# Side-chain variation in a minibinder designed against a KTSC domain

The target was a bacterial KTSC domain-containing protein, of which the sequence used may represent a single domain. The binding site spanned a helical surface, a strand surface rich in aromatic residues, and the neighbouring loops.

Target sequence: MEMHSVESSNLIAVGYDEERMVLRVEFKGGVTYDYFDVPLREYQGLMGAGSHGEYMNVHIRTSYRYQRL

Starting minibinder, 93 residues: MKIFMSKEEKKILAELNKIMREVAKENGAKKFEELSPEKQAEAVKRLIEKYGLTAEEGMDFFEVMMSGIPFEDATPSQKETIEKVREIVKKYQ

The two are predicted to dock like this:
């Protein structure tokens, strides 16, 4: 999936695969996580948020299965 | 820790987010992460008092807000900050 750089204190880049419903997030510490069963509207919410890090922590980290790459 | 949060727990997390912004503003900080561990611990203490949490419960929410990933994968700087705040909160009633 294509990764897009974001302006954030804790995130480096975000990518989304709509067919697989997988959100991929690269964090500043050099770790990358995949989040599963993420609907498109959630990805759109993340990318449109005023703070990407806050959105991740409040909405995505708490609600979707994830795996470190 | 890989835990889905209940609706109630998500509300508590959202409140911690709000308290963190309030504490940053009260101390003239642009970002919460700029605050000393003592000031960061104040946010956790307010959450604990508001919801009747244990120190351990309050720190579990704080870890999510500070790194957004499991503690073992947090940066050394994030781990150090979280542990300093934990020490302060553990001494708090």
């Amino acid at each position: 999936m294509e990764m897009h750089s974001v302006e954030s204190s804790n995130l480096i880049a975000v990518g989304y695969d709509e067919e697989r419903m997988v959100l991929r997030v690269e964090f500043k510490g050099g770790v990358t996580y995949d989040y599963f069963d993420v609907p498109l509207r959630e990805y759109q919410g993340l990318m449109g948020a005023g703070s990407h890090g806050e959105y991740m922590n409040v909405h995505i980290r708490t609600s979707y299965r994830y795996q470190r790459l | 820790m890989k835990i889905f949060m209940s609706k109630e727990e998500k509300k508590i997390l959202a409140e911690l987010n709000k308290i963190m912004r309030e504490v940053a503003k009260e101390n003239g900080a642009k970002k919460f992460e700029e605050l000393s561990p003592e000031k960061q611990a104040e946010a956790v203490k307010r959450l604990i008092e508001k919801y009747g949490l244990t120190a351990e419960e309050g720190m579990d929410f704080f870890e999510v807000m500070m790194s957004g990933i499991p503690f073992e994968d947090a940066t050394p700087s994030q781990k150090e900050t979280i542990e300093k705040v934990r020490e302060i909160v553990k001494k708090y009633q």

All structures and binding effects described here were predicted by computation, and none was measured. Each trial made one mutation in the binder and was compared with the best design so far.

## The binder loop facing the target's strands

In the first trial, G68Y was predicted to be strongly deleterious. Binder G68, in the loop after helix 3, had made a backbone hydrogen bond to target R61, whereas the tyrosine variant could not be placed reliably on the target. Glycine takes up little room and allows unusual backbone angles, so a large ring may have crowded the interface or distorted the loop.

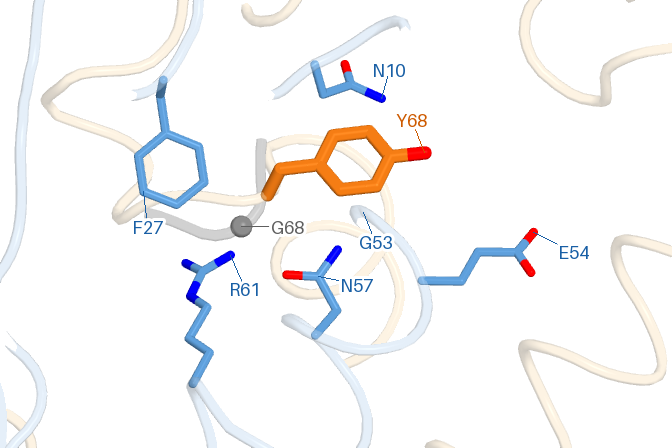
G68Y near target N10, F27, N57 and R61, with the old residue in gray, the new side chain in orange and target residues in blue. Throughout, dashed lines are the polar contacts of just the one model drawn; some don't hold up in repeat predictions, and the text doesn't count them.

At the next position, I69W was expected to reduce affinity sharply. Binder I69 had rested against the aromatic rings of target F27 and Y33, but with tryptophan no dependable complex emerged. Both side chains are hydrophobic, which suggested that the difficulty lay in the size or shape of the indole ring.

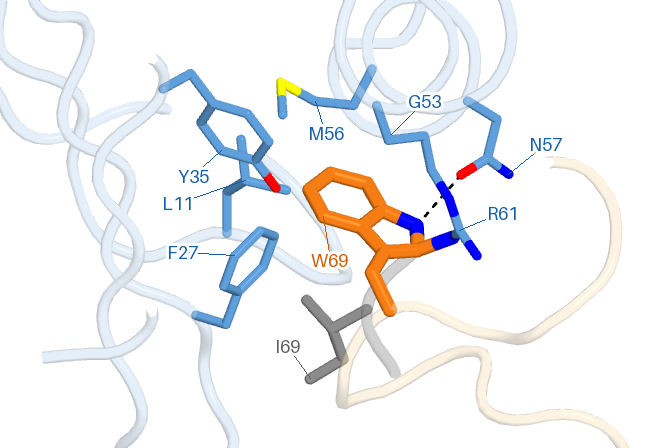
I69W with nearby target residues, including L11, F27, Y35 and M56.

## Binder helix 1 and the periphery

K31G made the design less likely to bind, by the model. Binder K31 lay in a loop and had no persistent contact with the target, yet the glycine variant's binding mode was uncertain. The contacts did not explain this result, although added flexibility may have unsettled the binder's own fold.

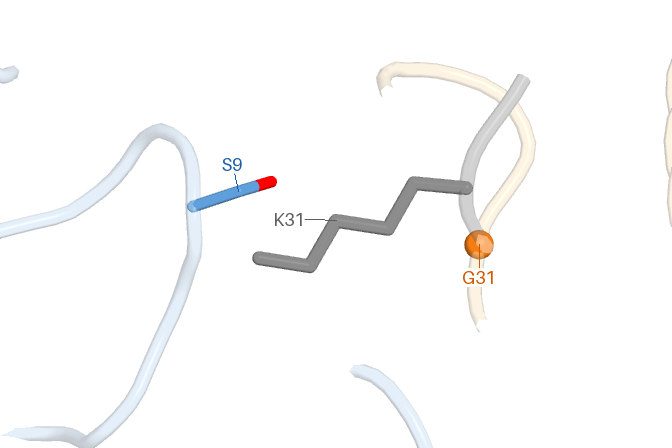
K31G shown with target S9.

A14V, in helix 1, was expected to enhance affinity. The alanine had made no lasting contact, while valine reached V58 on the target's helical surface. Its additional methyl groups probably filled a small gap beside this nonpolar side chain. The mutation was carried forward.

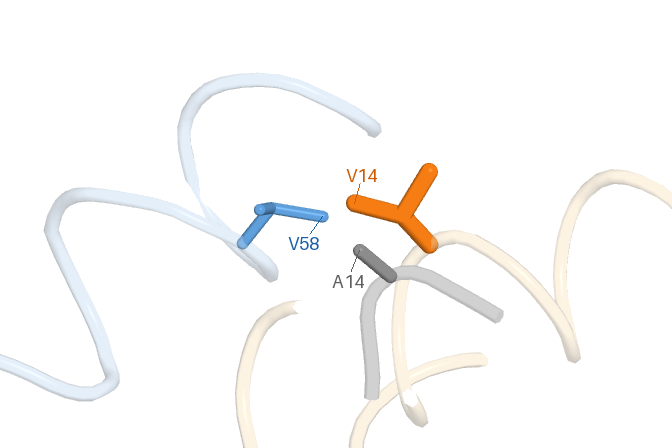
A14V beside target V58.

## Binder helix 3 and the following loop

I69E was expected to hurt binding severely. The isoleucine's packing against target F27 and Y33 gave way to a complex with no well-defined arrangement. A carboxylate is costly to remove from water, and these aromatic rings probably offered it little compensation.

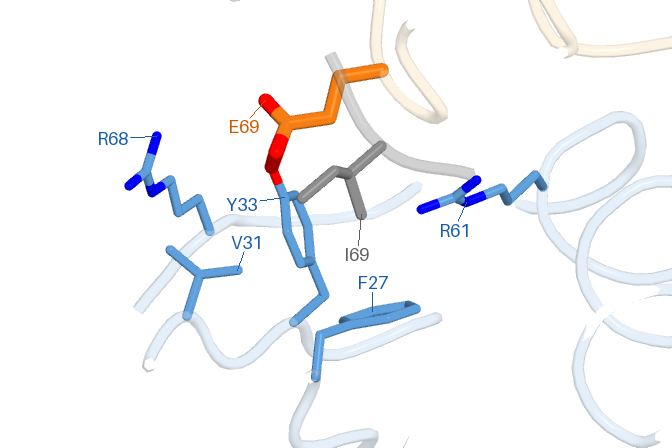
I69E among target F27, V31, Y33, R61 and R68.

Further along the loop, D73R left the design far less likely to bind, by the model. Binder D73 had lain against target Y33 and R68, forming a hydrogen bond with the tyrosine and a salt bridge with the arginine. The variant had no reliable placement, plausibly because reversing the charge turned attraction to target R68 into repulsion.

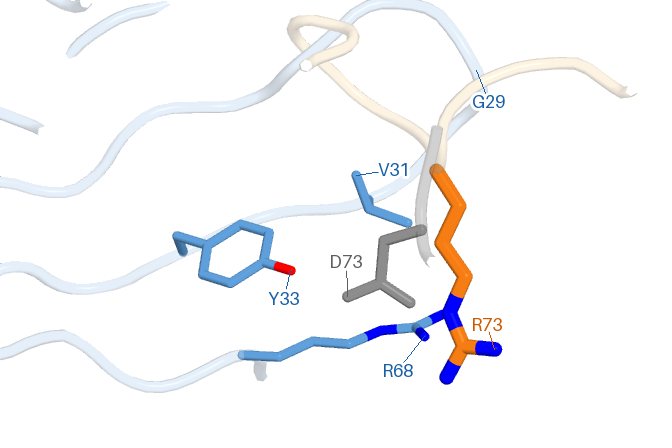
D73R laid onto the earlier design's pose, with target G29, V31, Y33 and R68.

The conservative mutation I69V was predicted to be deleterious. Valine still contacted target F27 and Y33, but binder P70 lost its packing against target Y66, and the backbone hydrogen bond to target N10 shifted from binder S67 to M66. Shortening the side chain by one carbon apparently changed how the loop sat. The milder penalty than for tryptophan or glutamate suggested a preference for an aliphatic residue, with isoleucine the closest fit of those tried.

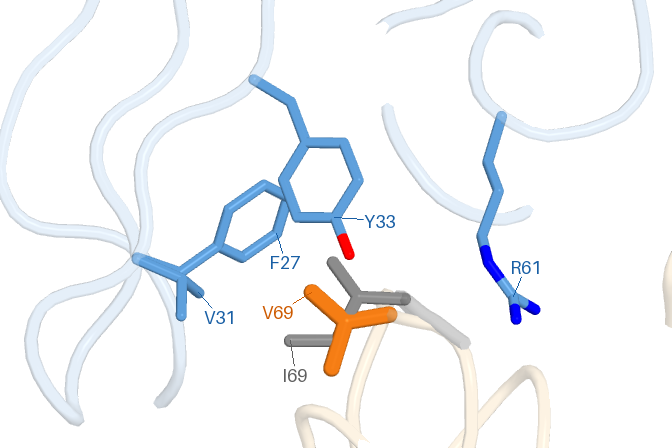
I69V with target F27, V31, Y33 and R61.

In helix 3, V64N was expected to reduce affinity greatly. Binder V64 had packed against target N57 and hydrogen-bonded to it through the backbone, while the asparagine variant gave no trustworthy bound structure. Asparagine retains the same backbone groups, so the loss of valine's nonpolar, branched side chain was the likelier cause.

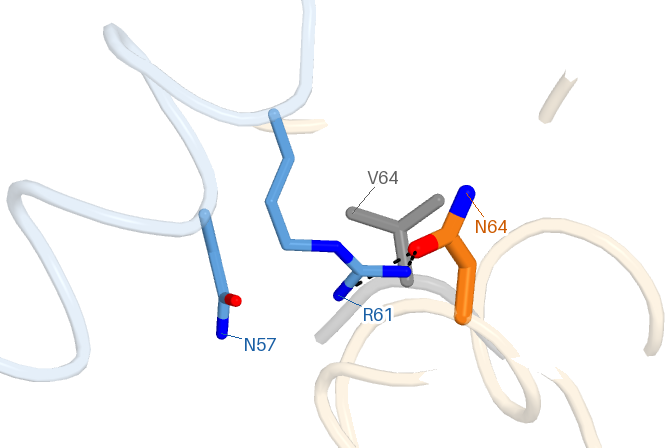
V64N alongside target N57 and R61.

M66L, in the same helix, was predicted to be beneficial. Methionine had made no consistent contact with the target, and leucine only grazed target N10. The neighbouring binder residue M65, however, gained packing against target N57. The benefit may therefore have been indirect, with the less flexible leucine helping to position this end of the helix. M66L joined A14V in the best design so far.

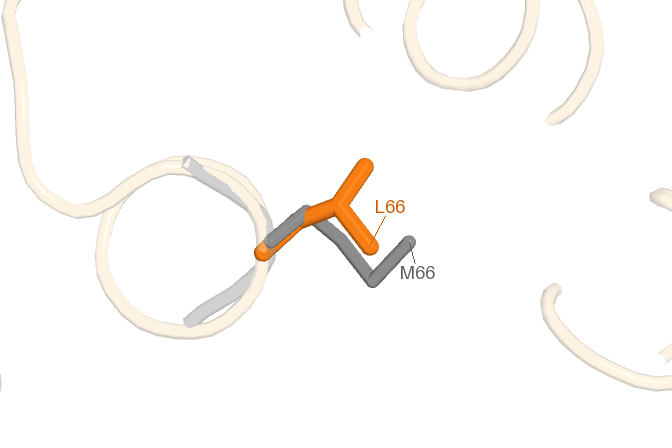
M66L, with no target residue close enough to be drawn.

With D73L, the design was much less likely to bind, by the model. Leucine could reproduce neither the aspartate's hydrogen bond to target Y33 nor its salt bridge with target R68, and the bound arrangement was unresolved. Since a neutral replacement also fared poorly, repulsion was probably not the whole explanation for D73R. The carboxylate's own interactions appeared to matter.

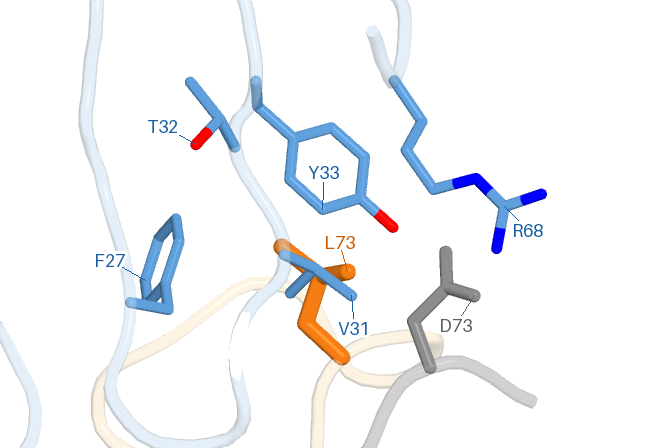
D73L superimposed on the earlier design's pose, near target F27, V31, Y33 and R68.

## Along the target's helical surface and nearby loops

A large reduction in affinity was expected for L13N. In the best design so far, binder L13 on helix 1 lay against target V58, the residue also reached by binder V14. The asparagine variant could not be positioned with confidence. A shorter, polar side chain presumably covered this hydrophobic patch poorly and may also have weakened the helix.

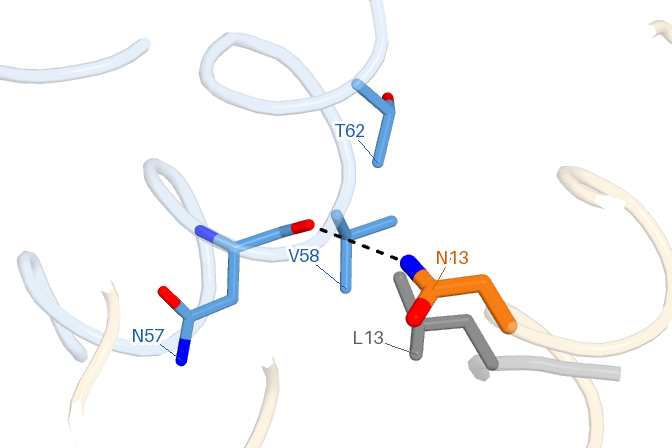
L13N with target N57, V58 and T62.

F4K, in the binder's N-terminal loop, was expected to hurt binding. Phenylalanine had extended across target S63, Y64 and R65, whereas lysine retained only the contact with S63. Binder K10 gained packing against target T62, but this evidently did not compensate. A flexible, charged chain seemed a poor substitute for a broad ring, particularly near the positive charge of target R65.

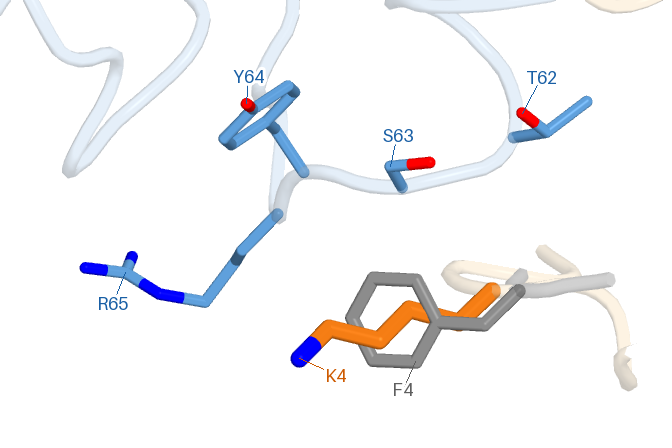
F4K beside target T62, S63, Y64 and R65.

G68Q was predicted to be highly deleterious. Where binder G68 had made its backbone hydrogen bond to target R61, glutamine left no convincing binding mode. A flexible polar side chain and an aromatic one had now both been poorly tolerated, consistent with a need for glycine's small size or conformational freedom.

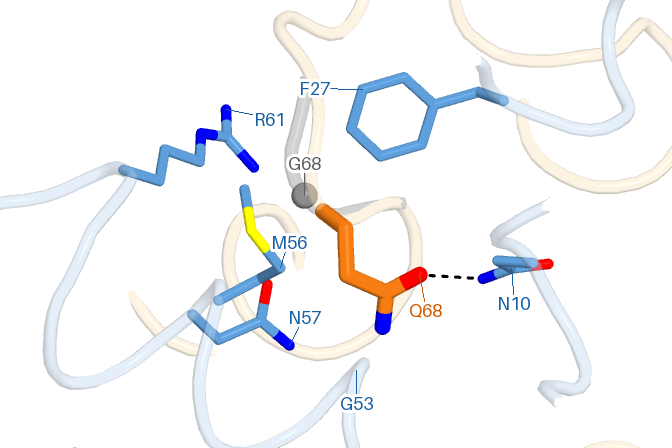
G68Q with surrounding target residues, including N10, F27, N57 and R61.

M5Y was expected to enhance affinity substantially. Like methionine, tyrosine packed against target T62 and shared a backbone-to-backbone hydrogen bond with it. The new contacts arose nearby, where binder K2 and I3 formed backbone hydrogen bonds to target R61 and binder I3 settled against target Y66. The rigid ring may have steadied the N-terminal loop so that more of it lay along the target. M5Y was retained together with A14V and M66L.

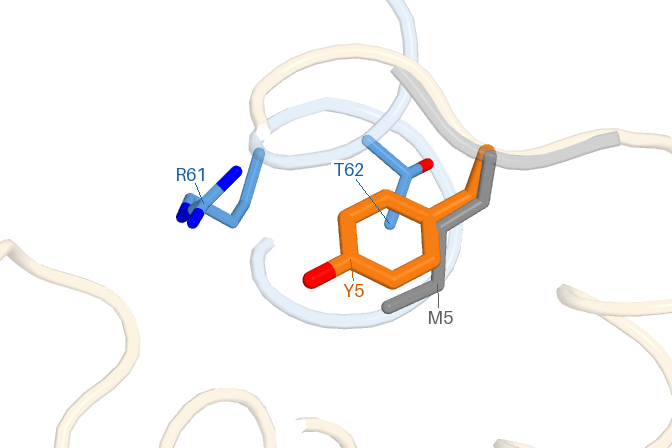
M5Y next to target R61 and T62.

At the end of helix 3, S67I was predicted to be roughly neutral. Serine and isoleucine both made a backbone hydrogen bond to target N10. That contact did not use the serine hydroxyl, which probably explained why such a different side chain was tolerated. The best design so far kept serine.

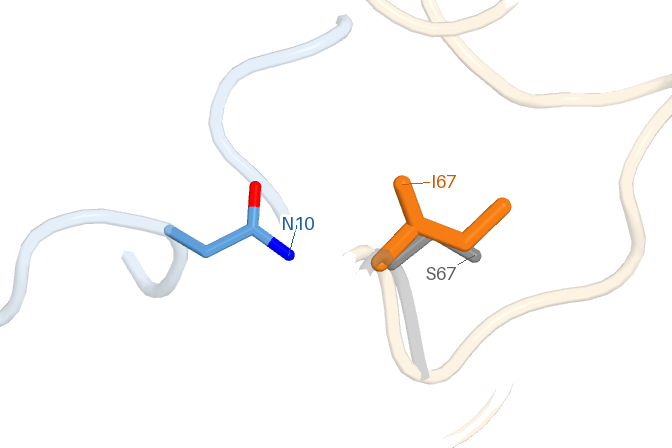
S67I shown with target N10.

F4H made binding far less likely, by the model. Histidine lost the phenylalanine's contacts with target S63, Y64 and R65 and only brushed target T62. The backbone hydrogen bond from binder I3 to target R61 also disappeared, as did the packing of binder D73 against target V31. Taken with F4K, this suggested that the position needed a large nonpolar surface, which a smaller, polar ring could not provide.

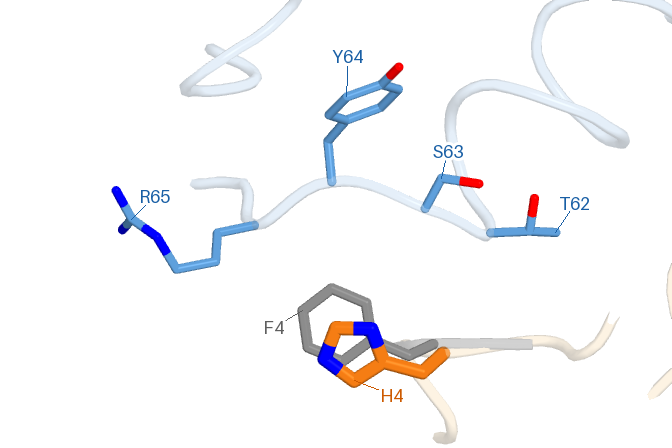
F4H alongside target T62, S63, Y64 and R65.

Y5N was expected to hurt binding greatly. Binder Y5 had engaged target T62 through both packing and a main-chain hydrogen bond, but the asparagine variant yielded no reliable complex. Although asparagine could in principle make the same bond, the larger and more hydrophobic methionine and tyrosine were probably better at holding the backbone in place.

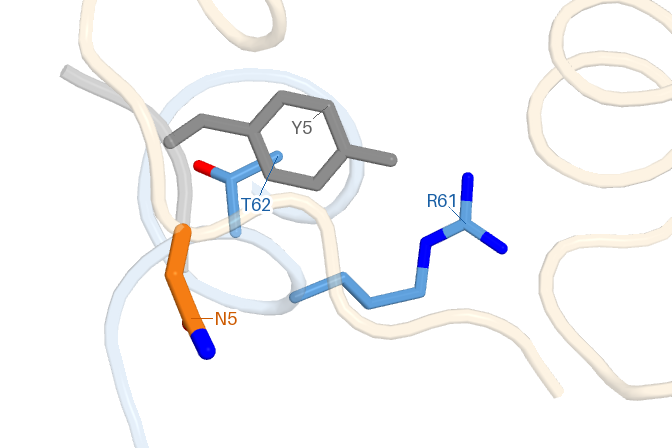
Y5N with target R61 and T62.

## The interface as a whole

The best design overall combined A14V, M66L and M5Y. By the model, it was far more likely to bind than the starting design, and its interface was predicted with confidence.

Final sequence: MKIFYSKEEKKILVELNKIMREVAKENGAKKFEELSPEKQAEAVKRLIEKYGLTAEEGMDFFEVMLSGIPFEDATPSQKETIEKVREIVKKYQ

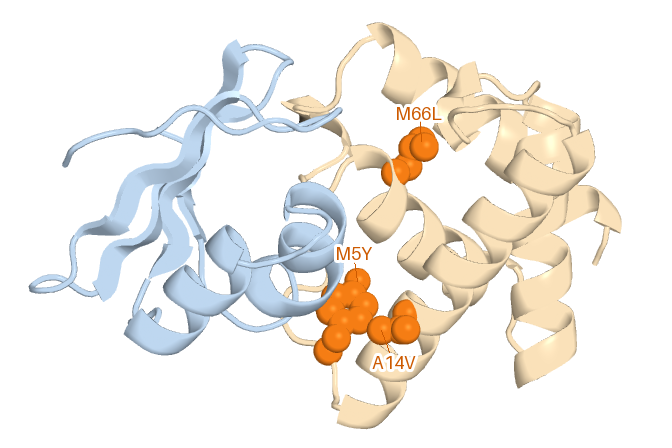
The whole final complex, with the target in pale blue, the binder in pale orange and the side chains that differ from the start as orange spheres.

The predictions favored well-fitted hydrophobic side chains across the site. In the binder's N-terminal loop, these were phenylalanine at position 4, against target S63, Y64 and R65, and tyrosine at position 5, against target T62. On the target's helical surface, they were binder L13 and V14 against V58, and binder V64 against N57, with leucine preferred to methionine at nearby binder position 66. Target F27 and Y33 were best matched by isoleucine at binder position 69.

The favored binder also kept aspartate at position 73 to pair with target Y33 and R68. It kept glycine at position 68, probably for reasons of space or loop shape, since that residue's hydrogen bond to target R61 was not among the final contacts. Position 67, which acted through its backbone, accepted either serine or isoleucine. Further polar contacts linked binder K10 to target S63, binder N17 and R21 to target E54, and binder Q78 to target N10, but their importance was not tested.

The binder changes to avoid, according to the predictions, were polar or charged replacements at positions 4, 13, 64 and 69, a small polar residue at position 5, added bulk at position 68, a larger or smaller residue at position 69, loss of the carboxylate at position 73, and glycine at the peripheral position 31.